Q: The target is a COG4315 family predicted lipoprotein from Pseudomonas: MRLLPYLALLSLCSLSACGSAMAPATSAQTDKGPVLVDGKGMTLYTFERDKNGQSLCNGNCLQKWPALLAPDGAQPHGDWTVITRRDGALQWAYKGQPLYTWYQDSKPGETTGDNEGDVWHLARP

The starting antibody Fv, numbered sequentially along each chain, is: VH: QVQLQQWGAGLLKPSETLSLTCGVYGESLSGKAWSWVRQPPGKRLEWIGEINHKGITIYHPSLKSRVTISLDMSKNQFSLNLTSVTAADTAVYFCARKDKALSWAMDPWGQGTLVTVSS VL: DIQMTQSPSFVSASVGDRVTITCRASQGISRNLAWYQQKPGKAPKLVIYAASNLHSGVPSRFSGSGSGTEFTLTISSLQPEDFATYYCQHNMFDISFGQGTKLEIK

Predicted complex (target, then binder):
Amino acid sequence: MRLLPYLALLSLCSLSACGSAMAPATSAQTDKGPVLVDGKGMTLYTFERDKNGQSLCNGNCLQKWPALLAPDGAQPHGDWTVITRRDGALQWAYKGQPLYTWYQDSKPGETTGDNEGDVWHLARP
Amino acid sequence: QVQLQQWGAGLLKPSETLSLTCGVYGESLSGKAWSWVRQPPGKRLEWIGEINHKGITIYHPSLKSRVTISLDMSKNQFSLNLTSVTAADTAVYFCARKDKALSWAMDPWGQGTLVTVSS
Amino acid sequence: DIQMTQSPSFVSASVGDRVTITCRASQGISRNLAWYQQKPGKAPKLVIYAASNLHSGVPSRFSGSGSGTEFTLTISSLQPEDFATYYCQHNMFDISFGQGTKLEIK
């Protein structure tokens, strides 16, 4: 008698992109306090000179500071937005700040990119 | 106290592969970045690329398709291979250590190797 | 793609003179600048790192200053061993060197 409500709930759950709980980054504790980390647990950073939803880290900068890439079709949600890089790739931004990893961090929990060149900073939740 | 010594062939024909090795004496490769820089005759220094102790490489974009930098942790050495050389690759080649304690400035440097590519 | 421009390209000076060499970056690099000395046939030697920090073993007559886009290297009283070519280098985004300043004896 209530088969339609179950099918509707299952269809809505299936169609509602239950992946909205899949944040591109999570929070982890470090010896420098809480930081955002990527899907591998690697510390994320912001670049002080990024402005207006635009990444200024390109070329050799990007080899040292890989962008936190967003998949095609990624949708903004909450504090998460998507920017288009100069090369057309999509990058996640948190609270308007594009996010990166640091190529010299070798394992989760490392924060060795903090204050690099006085312009790279830990990304905070 | 740390010294870098480099070796390899100095005379090449076009299309050959440039191969240089840098030995590090007085410390291990761990915790630093290891770089190659070249200087064409009478011109400025040009950074080629670097490798850290974990084998992660960064190359100058104009050379990326032809360059390989490698570590040998057991010999405490790192190397440069540059394929398909032309006369434009004629330069003195230097190895150098990059140190975070020096804000990634280069110190020390190897003695340099003149590589000449015949035309 | 940050360009480094040094001036002057040549300095002719006498022992005892005070010499100032400038380096300008095409974009802000904060304090991410080093100065190197190179003599003919030799590898460069680090003089100054992080714009103003004197490298160990470098004489105190050498000093560096600047931040952002403009930097200077000063030698307060030239000695015979200071005649060389001097290069600035940044390592913020790109790694590039200035074109050099040749310091010659007058």

A: All structures here, and all verdicts on whether binding rises, falls or holds, are computed rather than measured.

Q: What do VH I58L and VL S30H do?

A: Predicted binding is improved, making this variant the current lead. In CDR-H2, VH Leu58 keeps isoleucine's packing against the target's Gln63 and Tyr103 and also reaches Lys64. In CDR-L1, VL Ser30 only grazes the target, whereas the larger histidine rests against its Asp118 and Val119. Either gain may outweigh the lost hydrogen bond from VL Gln27 to target Arg49.

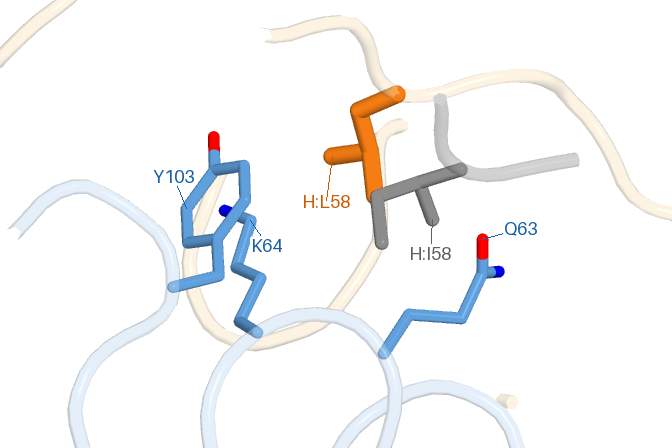
VH I58L beside target Gln63, Lys64 and Tyr103, with the old side chain gray, the new one orange and target residues blue. In every panel, a dashed line is a polar contact in that particular model; a bond that most other predictions lack is treated as absent in the text.

Q: What about VL G28L with VL H30T?

A: The pair underperforms in silico. VL Leu28 keeps glycine's backbone hydrogen bond to target Arg49 and adds packing there. VL Thr30 bonds to the backbone of target Gly117 but gives up histidine's contact with Asp118 and Val119, a possible cost.

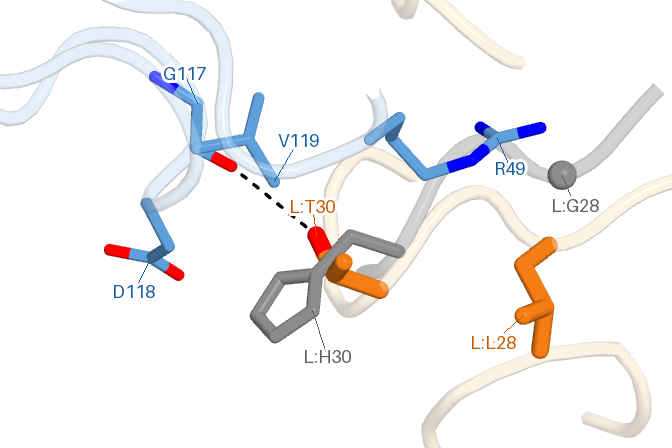
VL H30T and G28L near target Arg49, Gly117, Asp118 and Val119.

Q: And VH I56L with VL I29L, F93M and D94E?

A: Predicted binding is reduced. VH Leu56 holds target Tyr103 but loses Gln104, and VL Leu29 loses a faint touch on target Arg49. In CDR-L3, flexible VL Met93 still packs against target Phe47 and Cys61, though its backbone bonds to Cys61 instead of Lys64. The longer VL Glu94 drops aspartate's hydrogen bond to target Asn60. No single loss can be blamed.

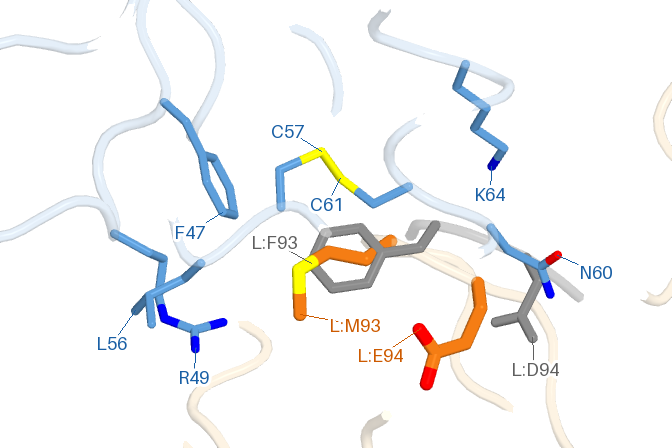
VL F93M and D94E near target Phe47, Asn60, Cys61 and Lys64.

Q: How does VH H53F fare alongside VL H30T?

A: This variant underperforms in silico. Neither histidine nor phenylalanine at VH 53 makes lasting contact. VL Thr30 bonds to the target's Gly117 backbone and packs against Asp118, but loses Val119. Such modest shifts leave the cause unclear.

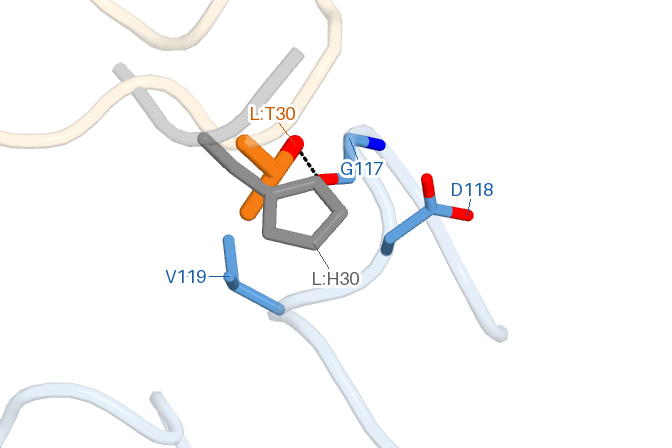
VL H30T beside target Gly117, Asp118 and Val119.

Q: What happens with VL F93Y and D94Q?

A: Predicted binding falls. VL Tyr93 hydrogen-bonds to target Arg49 but loses the Phe47 packing and the backbone bond to Lys64, suggesting that the added hydroxyl displaces the ring. VL Gln94 touches target Asn60 without aspartate's hydrogen bond, and VH Leu58 leaves target Tyr103.

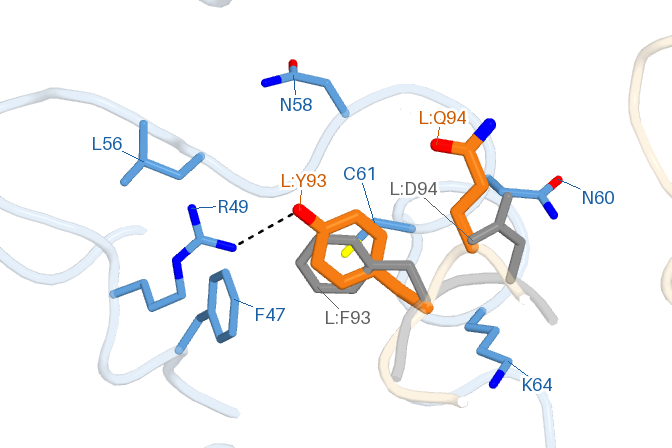
VL F93Y and D94Q near target Phe47, Arg49, Asn60, Cys61 and Lys64.

Q: And VH K100L with VL G28W?

A: Predicted binding is essentially unchanged, so the current lead stays. In CDR-H3, uncharged VH Leu100 forfeits lysine's salt bridge to target Glu116. VL Trp28 trades the backbone bond to target Arg49 for broad packing against Arg49 and Val119. The effects may cancel, or each may be small.

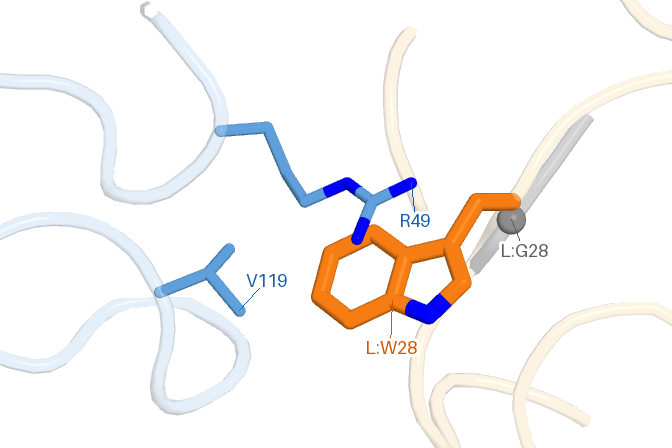
VL G28W beside target Arg49 and Val119.

Q: What about VH L58I with VL N91R, M92V and F93D?

A: Predicted binding is sharply reduced, and the complex cannot be modelled reliably. In the current lead, VL Met92 and Phe93 cover the target's Phe47, Val119 and Cys61. A smaller valine and a charged aspartate plausibly suit that nonpolar patch poorly, but the bulky VL Arg91 or the VH reversion could contribute.

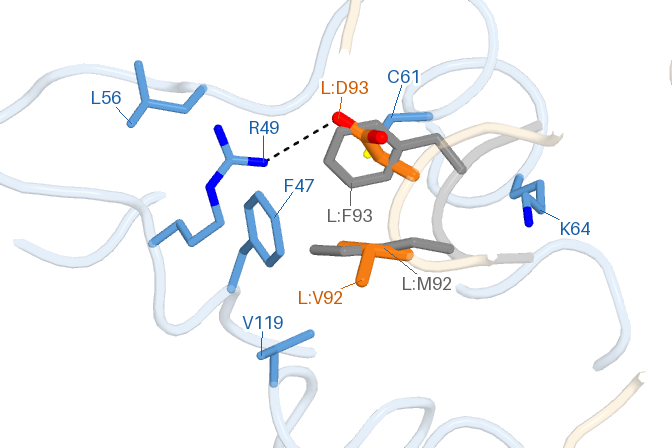
VL F93D and M92V with target Phe47, Cys61, Lys64 and Val119.

Q: How about VH H53F and L58V with VL M92F and F93H?

A: This combination outperforms in silico and becomes the current lead. VL His93 keeps phenylalanine's contacts and adds packing and a hydrogen bond to target Trp120, its ring offering both a flat face and polar nitrogens. VL Phe92 lies against target Arg49 and Val119, where methionine meets Phe47 and Val119.

VH Phe53 now reaches target Gln104 and Ser106, while the smaller VH Val58 exchanges Gln63 and Tyr103 for Asn60, keeping Lys64. VH Glu50 gains a salt bridge to target Lys64 and VH Asn52 engages Tyr103, though VH Lys54 loses its bond to Ser106. The credit cannot be divided.

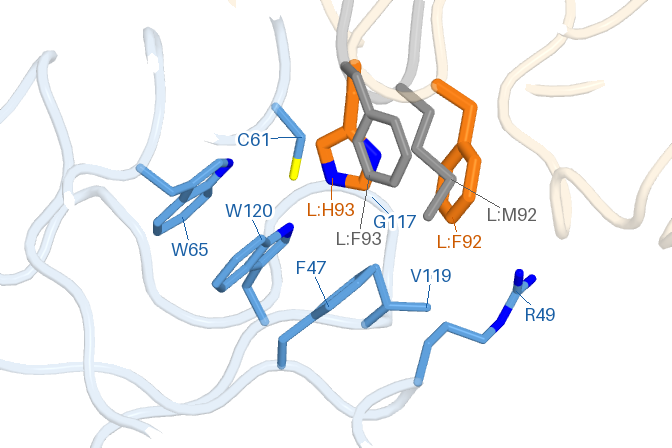
VL F93H and M92F among target Phe47, Arg49, Cys61, Val119 and Trp120.

Q: What do VL N32S and D94S do?

A: They underperform badly in silico. VL Asn32 packs against target Gly117 and bonds to its backbone, which the shorter serine scarcely reaches. VL Ser94 touches target Asn60 without the hydrogen bond, and VH Phe53 slips off target Gln104.

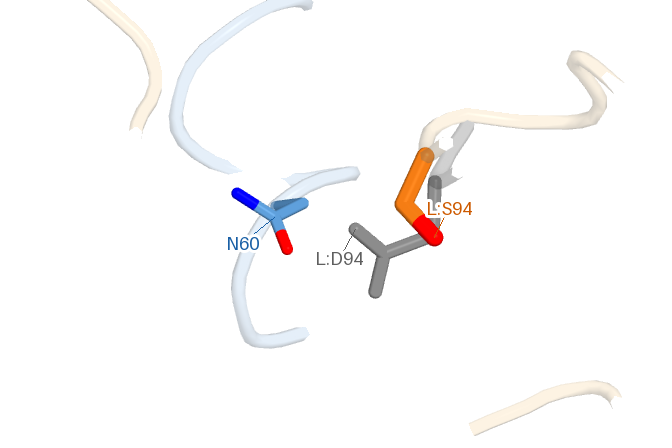
VL D94S beside target Asn60.

Q: And VH I56Q with VL I29T?

A: Predicted binding drops steeply. VH Gln56 keeps the packing on target Tyr103 and adds a bond to its backbone, but VH Glu50 and Asn52 lose their hold on that tyrosine. New contacts from VH Lys54, Val58 and Tyr59 apparently cannot compensate. VL Thr29 loses a marginal touch on target Arg49 and might also unsettle its loop.

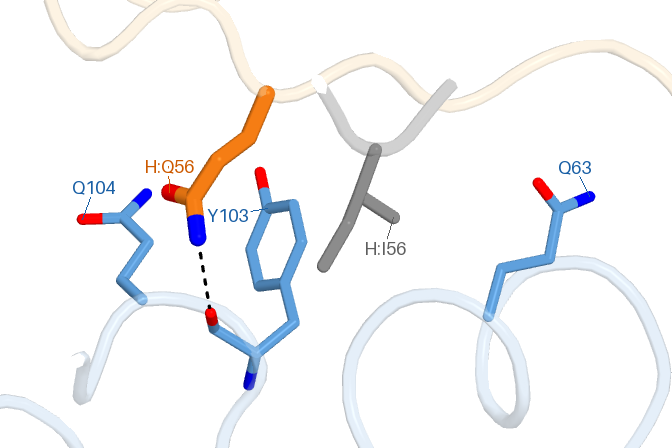
VH I56Q near target Gln63, Tyr103 and Gln104.

Q: What about VH E50V and K54N?

A: Predicted binding is reduced. Nonpolar VH Val50 can form neither glutamate's salt bridge to target Lys64 nor its hydrogen bond to Tyr103. The shorter VH Asn54 still bonds to the target's Tyr103 backbone but loses Asp105 and Ser106. Either loss could account for the result.

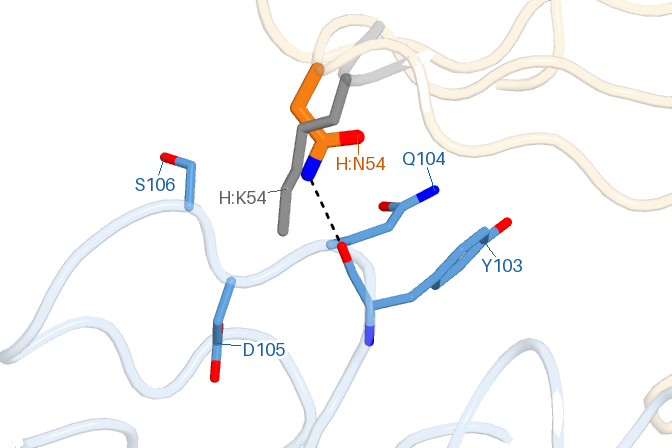
VH K54N beside target Tyr103, Asp105 and Ser106.

Q: How does VL H30T fare with VL I95S?

A: It outperforms in silico and takes over as the current lead. VL His30 here only packs against target Asp118; threonine retains that and hydrogen-bonds to Asp118 and the Gly117 backbone. VH Glu50 loses its bond to target Tyr103, and VH Lys54 its packing on Ser106. VL 95 makes no lasting contact either way, but could act indirectly. Since H30T also appears in underperforming variants, any benefit may depend on context.

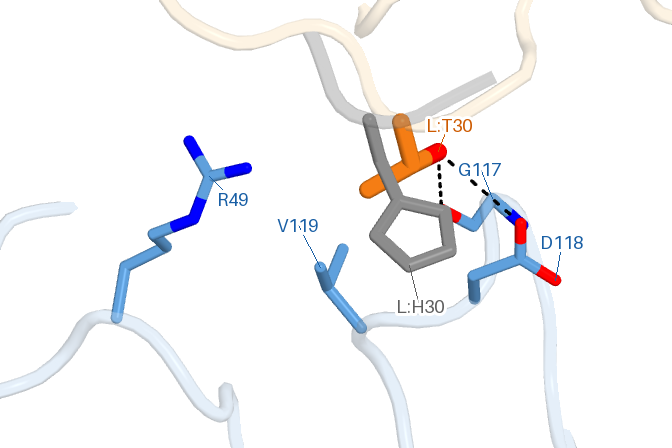
VL H30T near target Gly117, Asp118 and Val119.

Q: And VH M106A with VL D94S?

A: Predicted binding holds level, and neither mutation is kept. VH 106 stays clear of the target, while VL Ser94 loses packing on target Asn60 but preserves the hydrogen bond. VH Val58 gains target Gln63, and VH Lys98 is no longer near the like-charged Lys64. Serine's tolerance here hints that N32S drives the earlier drop, though the backgrounds differ.

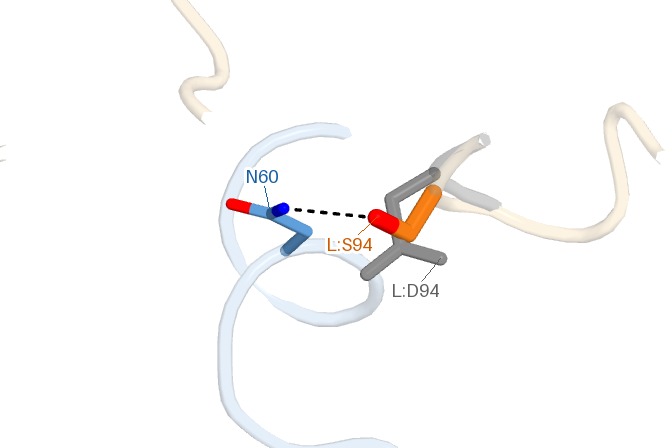
VL D94S next to target Asn60.

Q: What about VH V58I with VL T30S, N91R and H93D?

A: The variant underperforms by a wide margin in silico. VL Asp93 contacts target Cys61 but abandons Phe47, Trp120 and Lys64, plausibly for want of a ring. VL Ser30 keeps only its bond to target Asp118, and VH Glu50, Asn52 and Phe53 each lose contact. These losses seem to outweigh VL Arg91's new salt bridge to target Glu116 and VH Ile58's added packing on Gln63.

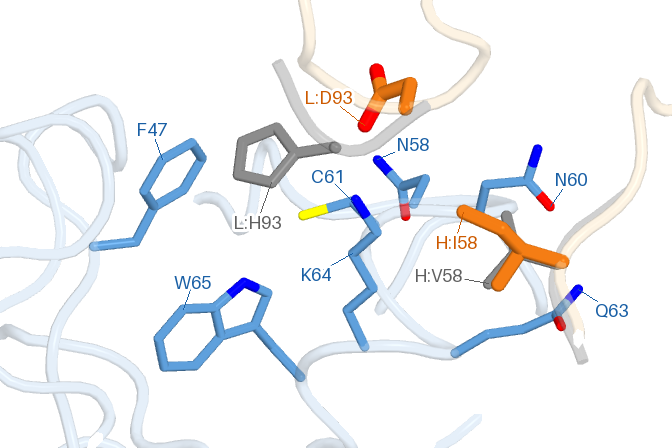
VL H93D and VH V58I near target Phe47, Asn60, Cys61, Gln63 and Lys64.

Q: And VH I56L with VH T57L?

A: Predicted binding is greatly reduced. VH Leu56 packs against target Tyr103 as isoleucine does, but VH Leu57 loses threonine's backbone bond to target Gln63. Replacing two beta-branched residues may reshape CDR-H2; the contacts alone hardly explain so large a drop.

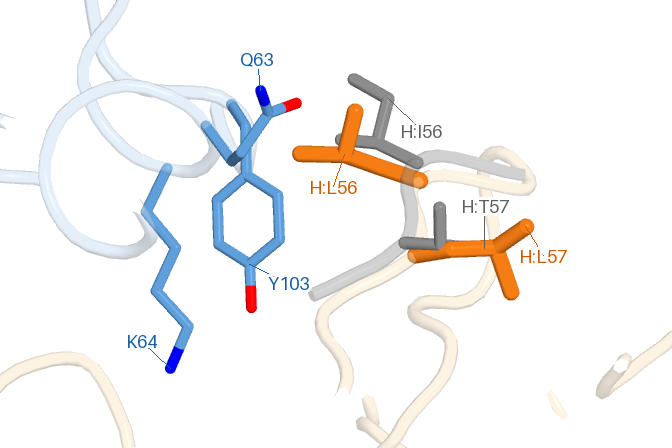
VH I56L and T57L beside target Gln63, Lys64 and Tyr103.

Q: Which design is best overall?

A: The current lead, with VH H53F and I58V and VL S30T, M92F, F93H and I95S, far outperforms the start in silico and has a confidently modelled interface. Its sequence is: VH: QVQLQQWGAGLLKPSETLSLTCGVYGESLSGKAWSWVRQPPGKRLEWIGEINFKGITVYHPSLKSRVTISLDMSKNQFSLNLTSVTAADTAVYFCARKDKALSWAMDPWGQGTLVTVSS VL: DIQMTQSPSFVSASVGDRVTITCRASQGITRNLAWYQQKPGKAPKLVIYAASNLHSGVPSRFSGSGSGTEFTLTISSLQPEDFATYYCQHNFHDSSFGQGTKLEIK

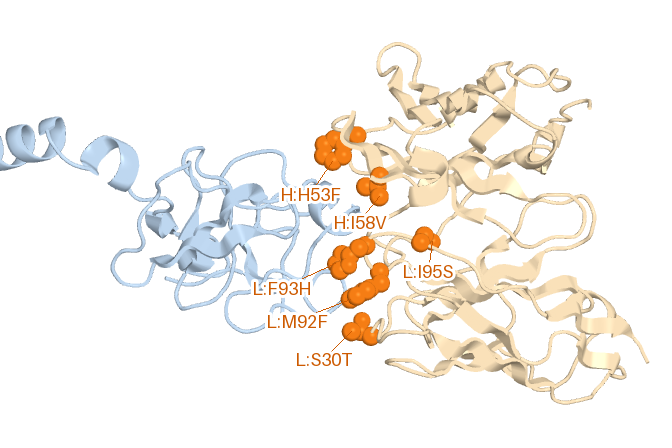
The final complex, with the target pale blue, the binder pale orange and side chains that differ from the start as orange spheres.

Q: What does this target want from a binder?

A: The predictions favor rings in CDR-L3: VL Phe92 against target Arg49 and Val119, and VL His93 against Phe47, Cys61 and Trp120. They favor compact hydrogen-bonding side chains at VL 30 and 32, threonine and asparagine, for the target's Gly117–Asp118 loop, and aspartate or serine at VL 94 for Asn60.

In VH, they favor acidic Glu50 opposite target Lys64, with Asn52, aromatic Phe53 and long Lys54 along the target's Tyr103–Ser106 loop. Beta-branched VH Ile56, Thr57 and Val58 span target Tyr103 and the Asn60–Lys64 helix, while VH Lys100 and Trp104 engage Glu116.

The predictions disfavor variants with VL Arg91 and Asp93 together, serine at VL 32, longer side chains at VL 94, or replacements for VH Ile56. Because every variant combines mutations, these single-position preferences remain inferences.